The target was the acyl carrier protein of *Mesomycoplasma hyorhinis*, possibly a single domain of it; proteins of this family carry growing acyl chains during fatty acid synthesis. Its sequence, numbered along the chain shown, was: MKKLIYDKLKSYSNKSIHDDSDIYSIGLDSLDFVELITELEEKYNIEITDEELLKAKTVKDVIDLVESKVKK

The site combined a greasy surface (Leu31, Phe33, Val34, Ile37, Leu53, Leu54) with acidic residues (Asp29, Glu41, Asp50) and the polar Ser30, with Tyr24 at one edge. The binder was a nanobody of 125 residues, also numbered sequentially: QVQLVESGGGSVQAGGSLRLSCAASGRFFLLFEMAWFRQAPGKERENVAVISHDGGSTYYAESVKGRFTISRDNAKNTVYLQMNSLKPEDTAVYYCAAKLPSEGLRTRPEDYDYWGQGTQVTVSS

Here is the predicted structure of the unmutated complex.
Amino acid sequence: MKKLIYDKLKSYSNKSIHDDSDIYSIGLDSLDFVELITELEEKYNIEITDEELLKAKTVKDVIDLVESKVKK
Amino acid sequence: QVQLVESGGGSVQAGGSLRLSCAASGRFFLLFEMAWFRQAPGKERENVAVISHDGGSTYYAESVKGRFTISRDNAKNTVYLQMNSLKPEDTAVYYCAAKLPSEGLRTRPEDYDYWGQGTQVTVSS
């Protein structure tokens, strides 16, 4: 899942992307971000709340959030 | 999907007040920077005010500073524009807009990804 998320992020942005990158500073527009989250929810059959997304600041935070939902 | 619906427009006399509301339906509102824009006939759409996702930062166009106040109620998924001391030159269609956060607050229409359909404000002499 980490590789999948990175591959998707790189499809939206030409910037260097790392685990500690601020998710809002890597060049995603609002439509790309909504698409990413929706696709992850569909792929893994999970639901991510707006409150949970608000706490996710970095690329790693998004990965960890998705992983935590899948393992539940 | 994000949908924005403005309300509260109408006609007032100069010196009057109006409060506009922008209700967001769908997801992601807590993440959005929100803005009000306006467009008078024959003119370009211009920024009026911007508010950060947590309400901690605001920006106002020089023409409205001290008269207009942007605020948000995240529990109700709603952004407000309190417009005081209205002038005829404030007459326009007012639009609510949304985007994800960036470095600094943005004021150009092309920086915003989601838009409402607009609400008319008319200020008469």

In the starting design, CDR1 and CDR3 made the contacts. From CDR1, Arg27 formed salt bridges with target Glu41 and Asp50, while Phe28 and Leu31 lay against the greasy surface. From CDR3, Leu100, Pro101, Asp113 and Tyr114 gathered around Tyr24 and Ser30. The structures and binding outcomes described here were all computed from predicted interfaces; none has been measured.

### R27L in CDR1

This replacement exchanged a positively charged side chain for a greasy one. Besides its salt bridges with target Glu41 and Asp50, Arg27 had hydrogen-bonded to the backbone of Ile48.

On the predictions, I'd call R27L a loser for binding the target, and the working design stayed as it was. The model gave no trustworthy placement for Leu27, so no new contacts could be read. The likely reason is that leucine cannot pair with the two acids.

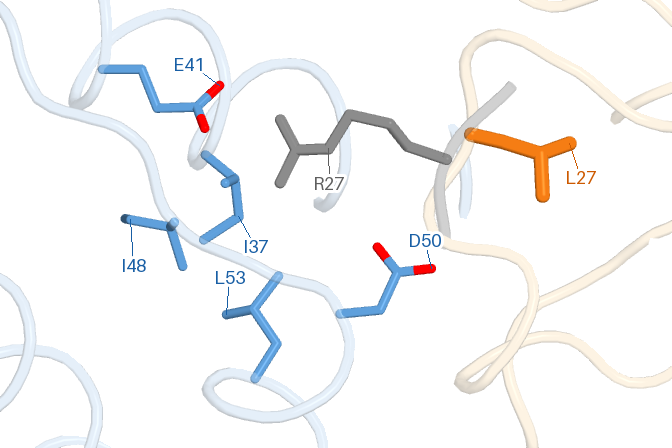
Arg27 (gray) and its replacement Leu27 (orange) near target residues Ile37, Glu41, Ile48, Asp50 and Leu53 (blue). In every panel, a dashed line is a polar contact in that particular model; a bond that most other predictions lack is treated as absent in the text.

### F32W in CDR1

Phe32 had no lasting contact with the target. The replacement put a larger aromatic side chain at this position.

The predicted verdict on F32W is unchanged binding, so the replacement was not carried forward. Trp32 did reach target Ser30 and Val34, probably because of its greater size, but the added contact brought no clear gain.

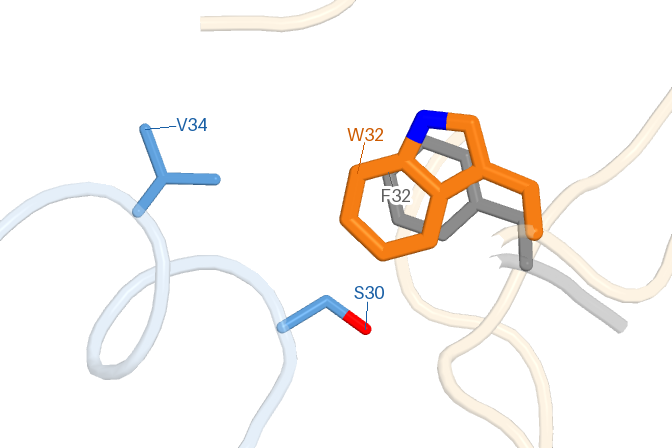
Close-up of F32W beside target residues Ser30 and Val34.

### L100F in CDR3

Leu100 packed against target Tyr24, Ser30 and Phe33, and its backbone hydrogen-bonded to Ser30. Phenylalanine kept the position greasy but made it aromatic.

The L100F variant is thought to leave this binder just as able to bind the target, and Leu100 was retained. Phe100 reproduced every contact of the old residue, which fits the even result.

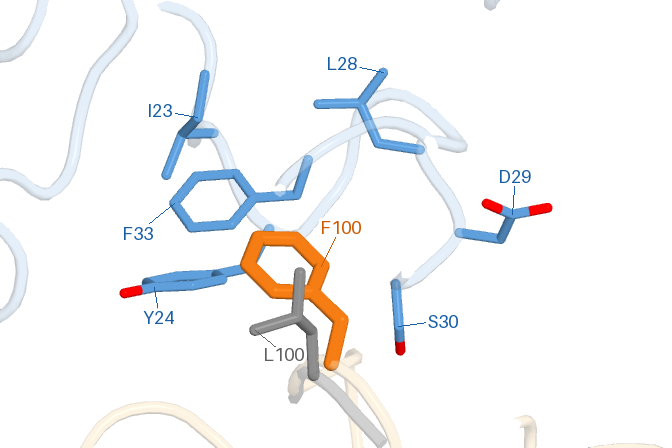
Close-up of L100F with target residues Ile23, Tyr24, Leu28, Asp29, Ser30 and Phe33.

### F28L/D113E in CDR1 and CDR3

Two replacements were made together. Phe28 had packed on target Val34, Ile37 and Leu53, with a backbone hydrogen bond to Asp50. Asp113 had hydrogen-bonded to both the side chain and backbone of Ser30, despite lying near the like-charged Asp29. F28L removed an aromatic ring; D113E lengthened an acidic side chain.

I'd call F28L/D113E a predicted loser for binding the target, and neither replacement was kept. Neither new residue was placed with confidence. Lost aromatic surface at 28 or a poorer fit of the longer acid at 113 could each be responsible, and the pair cannot separate them.

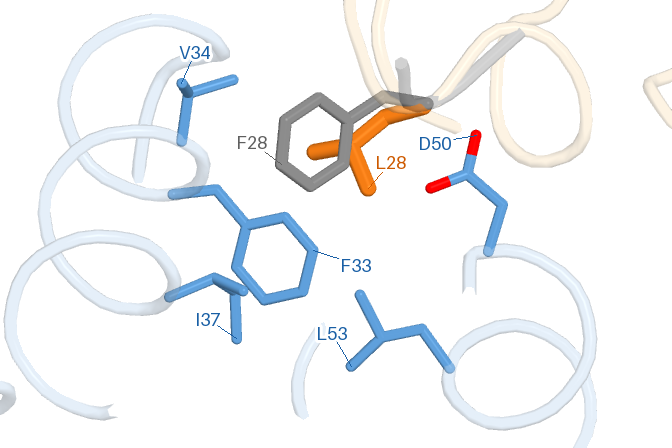
Close-up of F28L with target residues Phe33, Val34, Ile37, Asp50 and Leu53.

### K99R/R108D in CDR3

Lys99 only grazed target Ser30, and Arg108 had no lasting contact. The first replacement preserved positive charge; the second reversed it.

The verdict on K99R/R108D is unchanged binding, as far as the model can tell, and the working design stood. Arg99 still only grazed Ser30 and Asp108 touched nothing, although neighbouring Pro101 lost its packing on Tyr24. Both positions probably lay too far out to matter much.

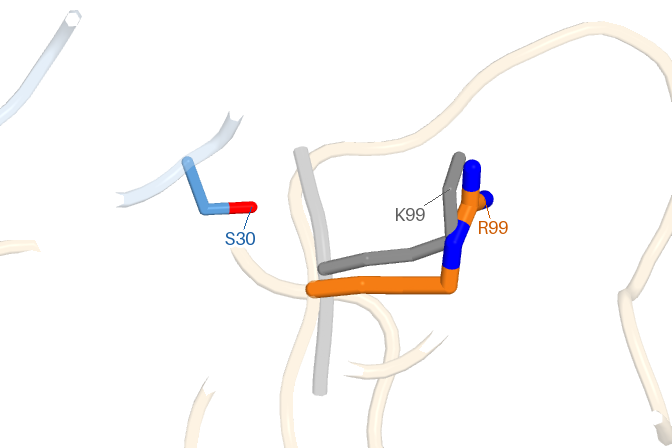
Close-up of K99R near target residue Ser30.

### L100Y in CDR3

This replacement returned to Leu100, with its packing on target Tyr24, Ser30 and Phe33, and introduced an aromatic side chain bearing a hydroxyl group.

The L100Y variant is predicted to leave this binder just as able to bind the target, so leucine remained. Tyr100 kept the old contacts, added packing on Leu28 and hydrogen-bonded to the backbone of Ile23, while Phe28 of the binder gained contact with Phe33. The contacts alone do not explain why these additions gave no advantage.

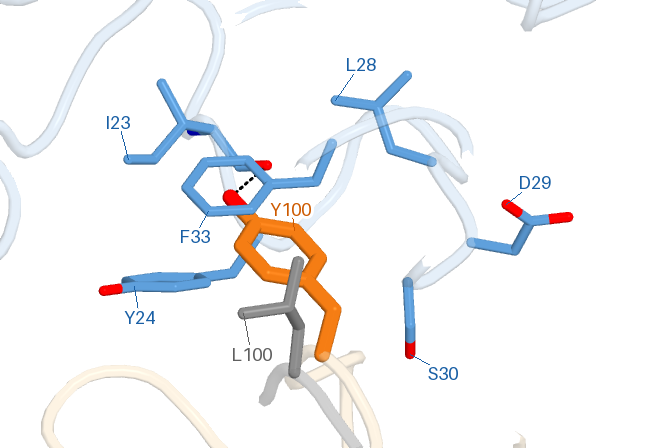
Close-up of L100Y with target residues Ile23, Tyr24, Leu28, Asp29, Ser30 and Phe33.

### F29H in CDR1

Phe29 made only slight contact with target Asp50. Histidine is smaller and more polar.

By prediction, I'd call F29H a loser for binding the target, and Phe29 was restored. His29 had no reliable placement. Since the old residue hardly met the target, its contacts do not account for the loss; it may instead have helped to hold the loop in shape.

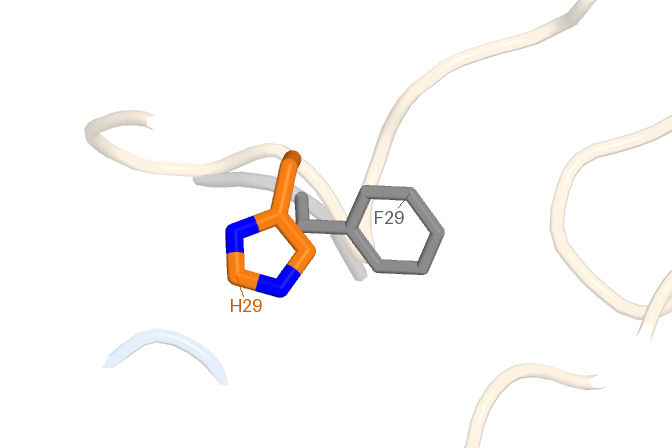
Close-up of F29H, with no target residue near enough to be drawn.

### D111E in CDR3

Asp111 had no lasting contact with the target. Glutamate retained its negative charge on a longer side chain.

The verdict on D111E is unchanged binding in the model, and the replacement was not adopted. Glu111 also made no lasting contact, as might be expected of a conservative change away from the interface.

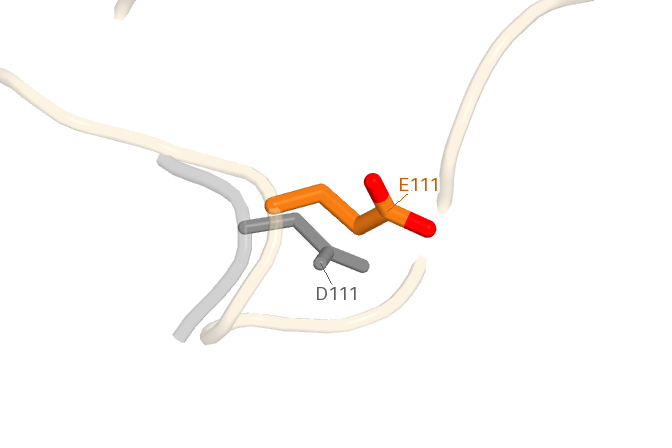
Close-up of D111E, with no target residue near enough to be drawn.

### R27F/P101I in CDR1 and CDR3

Here Arg27, with its salt bridges to target Glu41 and Asp50, became phenylalanine, and Pro101, which packed on Tyr24, became isoleucine.

The R27F/P101I variant is thought to leave this binder less able to bind the target, and the working design was unchanged. Neither new residue was confidently placed. Loss of the positive charge is a likely contributor, given the result for R27L, but the share due to P101I is unknown.

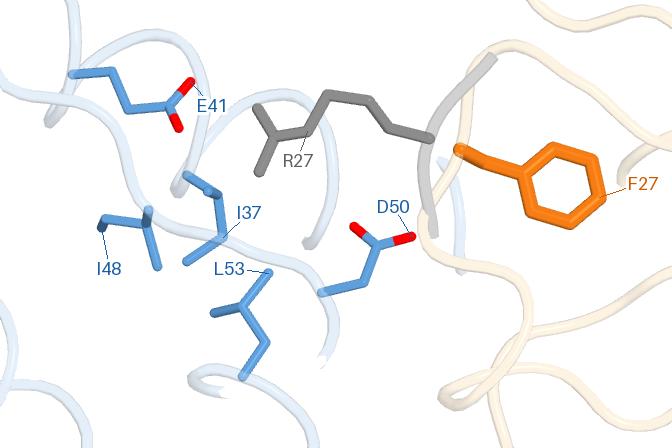
Close-up of R27F, laid onto the earlier design's pose, with target residues Ile37, Glu41, Ile48, Asp50 and Leu53.

### Y114Q in CDR3

Tyr114 packed on target Ser30 and Leu31. The replacement exchanged its aromatic ring for a smaller, polar amide.

I'd call Y114Q a predicted winner for binding the target, and it was carried forward into the working design. Gln114 gave up Leu31 but kept its packing on Ser30 and added a hydrogen bond to it. Phe28 also gained contact with Asp50, and Phe32 with Ser30, while the backbone hydrogen bond from Leu100 was lost. A polar side chain probably suited the serine better.

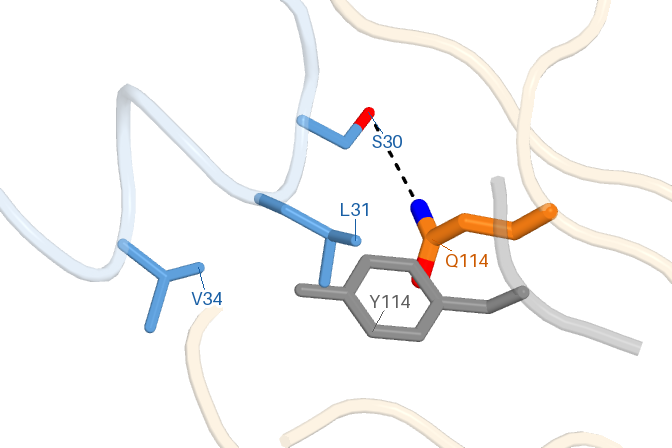
Close-up of Y114Q with target residues Ser30, Leu31 and Val34.

### F32W/P101M in CDR1 and CDR3

With Gln114 in place, Phe32 packed on target Ser30 and Pro101 on Tyr24. One replacement enlarged the aromatic group at 32; the other put a flexible, greasy side chain at 101.

The verdict on F32W/P101M is improved binding, again by prediction, and both replacements joined the working design. Trp32 touched Val34 as well as Ser30, and Met101 still packed on Tyr24. Leu30 gained packing on Leu54 and a backbone hydrogen bond to Asp50. Extra greasy contact may have helped, but the credit cannot be divided: F32W alone had made no clear difference in the earlier background, and P101M was not tested alone.

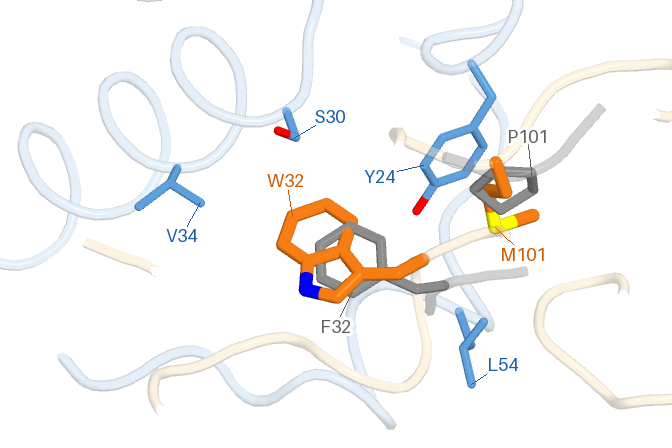
Close-up of F32W/P101M with target residues Tyr24, Ser30, Val34 and Leu54.

### L31F in CDR1

Leu31 packed on target Phe33, Leu53 and Leu54. Phenylalanine offered a larger, aromatic surface at the same place.

The L31F variant is thought to leave this binder much better able to bind the target, and Phe31 was carried forward. It kept all three contacts and added Tyr24 and Asp50. Arg27 gained a salt bridge with Asp50, and Phe28 shifted towards Phe33 and Thr38, giving up Asp50 and Leu53; the backbone hydrogen bond from Leu30 was lost. The broader ring probably filled this greasy patch more fully.

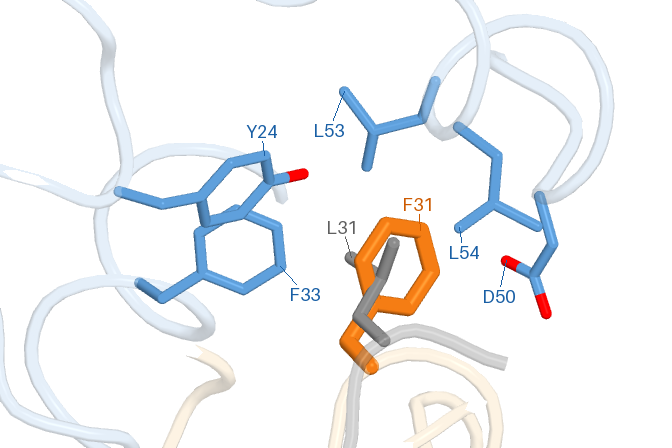
Close-up of L31F with target residues Tyr24, Phe33, Asp50, Leu53 and Leu54.

### L30R in CDR1

Leu30 packed on target Leu54. The replacement put a positive charge near the target's acids.

I'd call L30R neutral for binding the target, on the computed ranking, and Leu30 was kept. Arg30 formed a salt bridge with Glu51 but lost the packing on Leu54, so one kind of contact may simply have paid for the other.

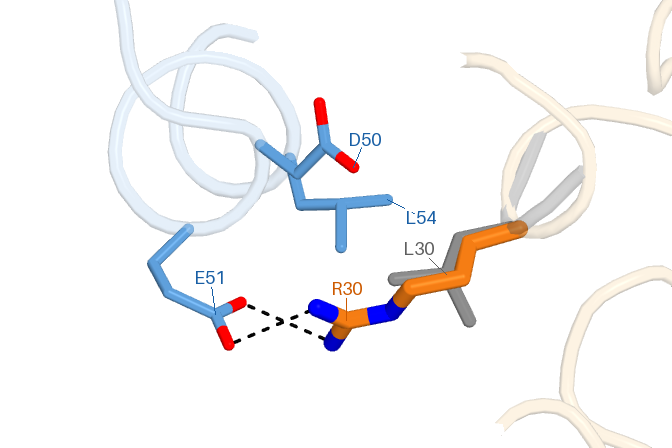
Close-up of L30R with target residues Asp50, Glu51 and Leu54.

### S102D in CDR3

Ser102 only brushed target Tyr24. Aspartate added a negative charge.

The predicted verdict on S102D is unchanged binding, and serine stayed. Asp102 made the same slight contact, consistent with a position at the margin of the interface.

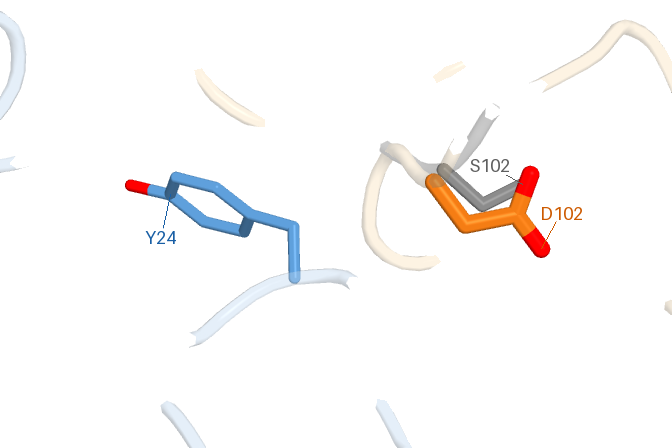
Close-up of S102D near target residue Tyr24.

### F31I in CDR1

Phe31 packed on target Tyr24, Phe33, Asp50, Leu53 and Leu54. Isoleucine remained greasy but was smaller and lacked the ring.

The F31I variant is expected to leave this binder far less able to bind the target, and Phe31 was retained. Ile31 held only Phe33 and Leu54. Arg27 lost its salt bridge with Asp50, and Phe28 moved back to Asp50 and Leu53, away from Phe33 and Thr38. The smaller side chain probably could not cover the same surface.

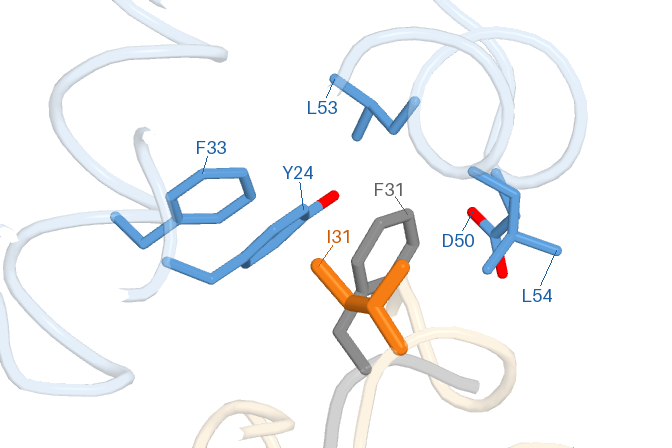
Close-up of F31I with target residues Tyr24, Phe33, Asp50, Leu53 and Leu54.

### R27H/M101W in CDR1 and CDR3

Arg27 held target Glu41 and Asp50 through salt bridges and the backbone of Ile48 through a hydrogen bond, while Met101 packed on Tyr24. Histidine and tryptophan replaced them together.

I'd call R27H/M101W a clear loser for binding the target, by a large predicted margin, and neither was adopted. His27 merely grazed Asp50. Trp101 still packed on Tyr24, but Leu100 lost Ser30. Histidine's weaker positive charge is a plausible cause, though the pair leaves the role of Trp101 open.

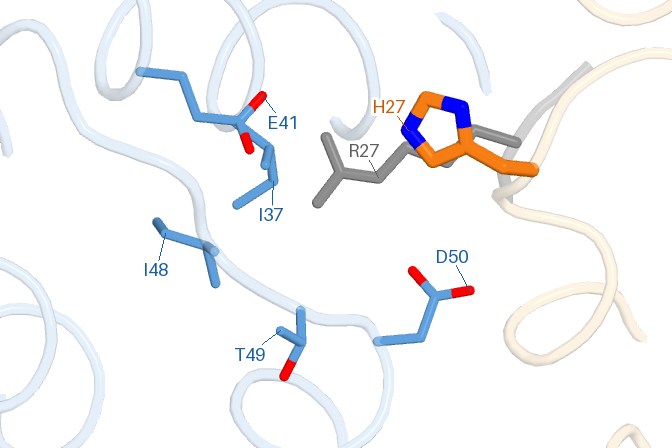
Close-up of R27H with target residues Ile37, Glu41, Ile48, Thr49 and Asp50.

### L100F in the current background

The earlier replacement was repeated with Phe31, Trp32, Met101 and Gln114 present. Leu100 now packed on target Tyr24, Leu28, Ser30 and Phe33.

The verdict on L100F is strongly reduced binding, according to the model, and Leu100 stayed. Phe100 kept Tyr24, Leu28 and Phe33 and regained a backbone hydrogen bond to Ser30, but lost its packing there; Phe28 also lost Thr38. These modest changes do not fully explain so large a drop. The bulkier ring may have fitted less well among the new neighbours.

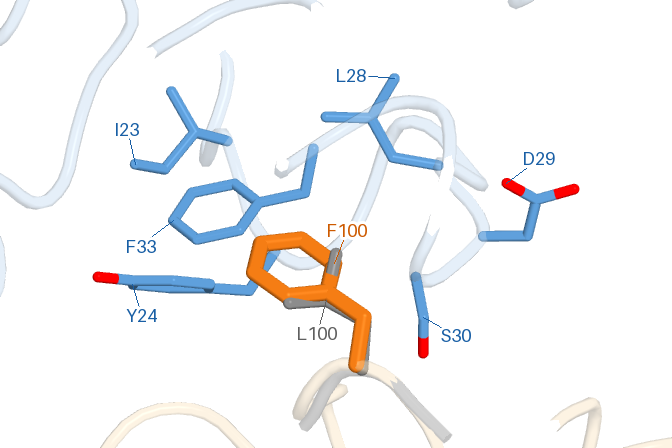
Close-up of L100F with target residues Ile23, Tyr24, Leu28, Asp29, Ser30 and Phe33.

### M101L in CDR3

Met101 packed on target Tyr24. Leucine offered another greasy side chain of similar size.

The M101L variant is thought to leave this binder just as able to bind the target, and methionine was kept. Leu101 preserved the contact with Tyr24, which fits the similar prediction.

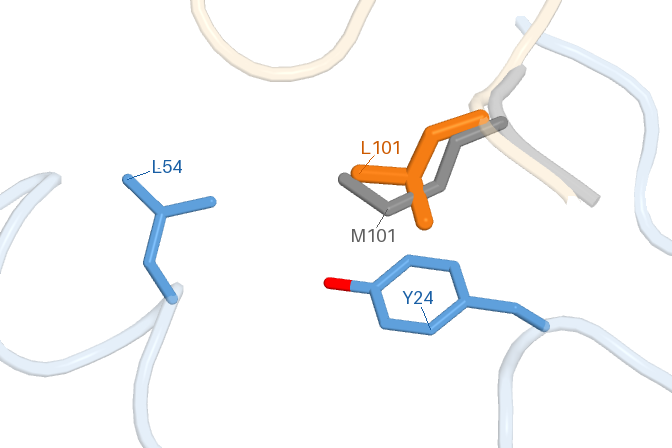
Close-up of M101L with target residues Tyr24 and Leu54.

### The final design and what the target favors

The best design overall carried L31F, F32W, P101M and Y114Q, and was predicted to bind far better than the starting design: QVQLVESGGGSVQAGGSLRLSCAASGRFFLFWEMAWFRQAPGKERENVAVISHDGGSTYYAESVKGRFTISRDNAKNTVYLQMNSLKPEDTAVYYCAAKLMSEGLRTRPEDYDQWGQGTQVTVSS

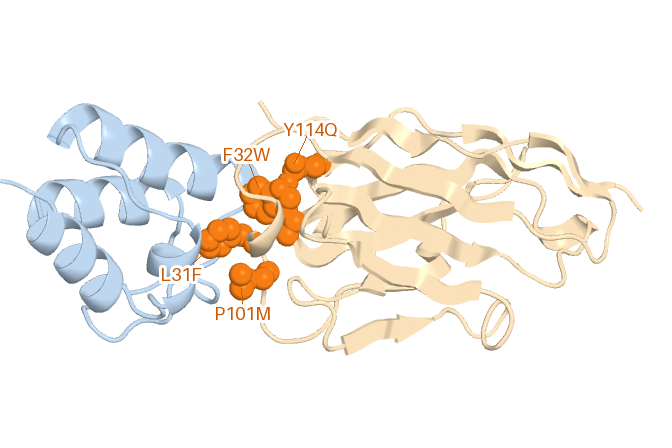
The whole final complex, with the target in pale blue, the binder in pale orange and the side chains that differ from the start as orange spheres.

The predictions favor a binder that joins a greasy, aromatic CDR1 to one well-placed positive charge. Position 27 called for arginine, facing Glu41 and Asp50: leucine alone was worse, and phenylalanine and histidine fared badly in pairs. Position 31 called for phenylalanine over the patch formed by Tyr24, Phe33, Leu53 and Leu54; leucine was weaker and isoleucine far weaker than phenylalanine.

Near Ser30, glutamine at 114 was favored over tyrosine. Leucine was the safest choice at 100, since phenylalanine was tolerated in the starting design but not in the later one. Position 101 accepted methionine or leucine against Tyr24. The benefit of Trp32 and Met101 was seen only in combination.

Phe29 was best left alone, despite its slight contact. Phe28 and Asp113 also merit caution, although their replacements were tested only together. Positions 30, 102 and 111 tolerated the single changes tried, as did 99 and 108 when changed together, so they offered little leverage. Above all, the predictions advise against giving up the charge at 27 or shrinking the aromatic side chain at 31.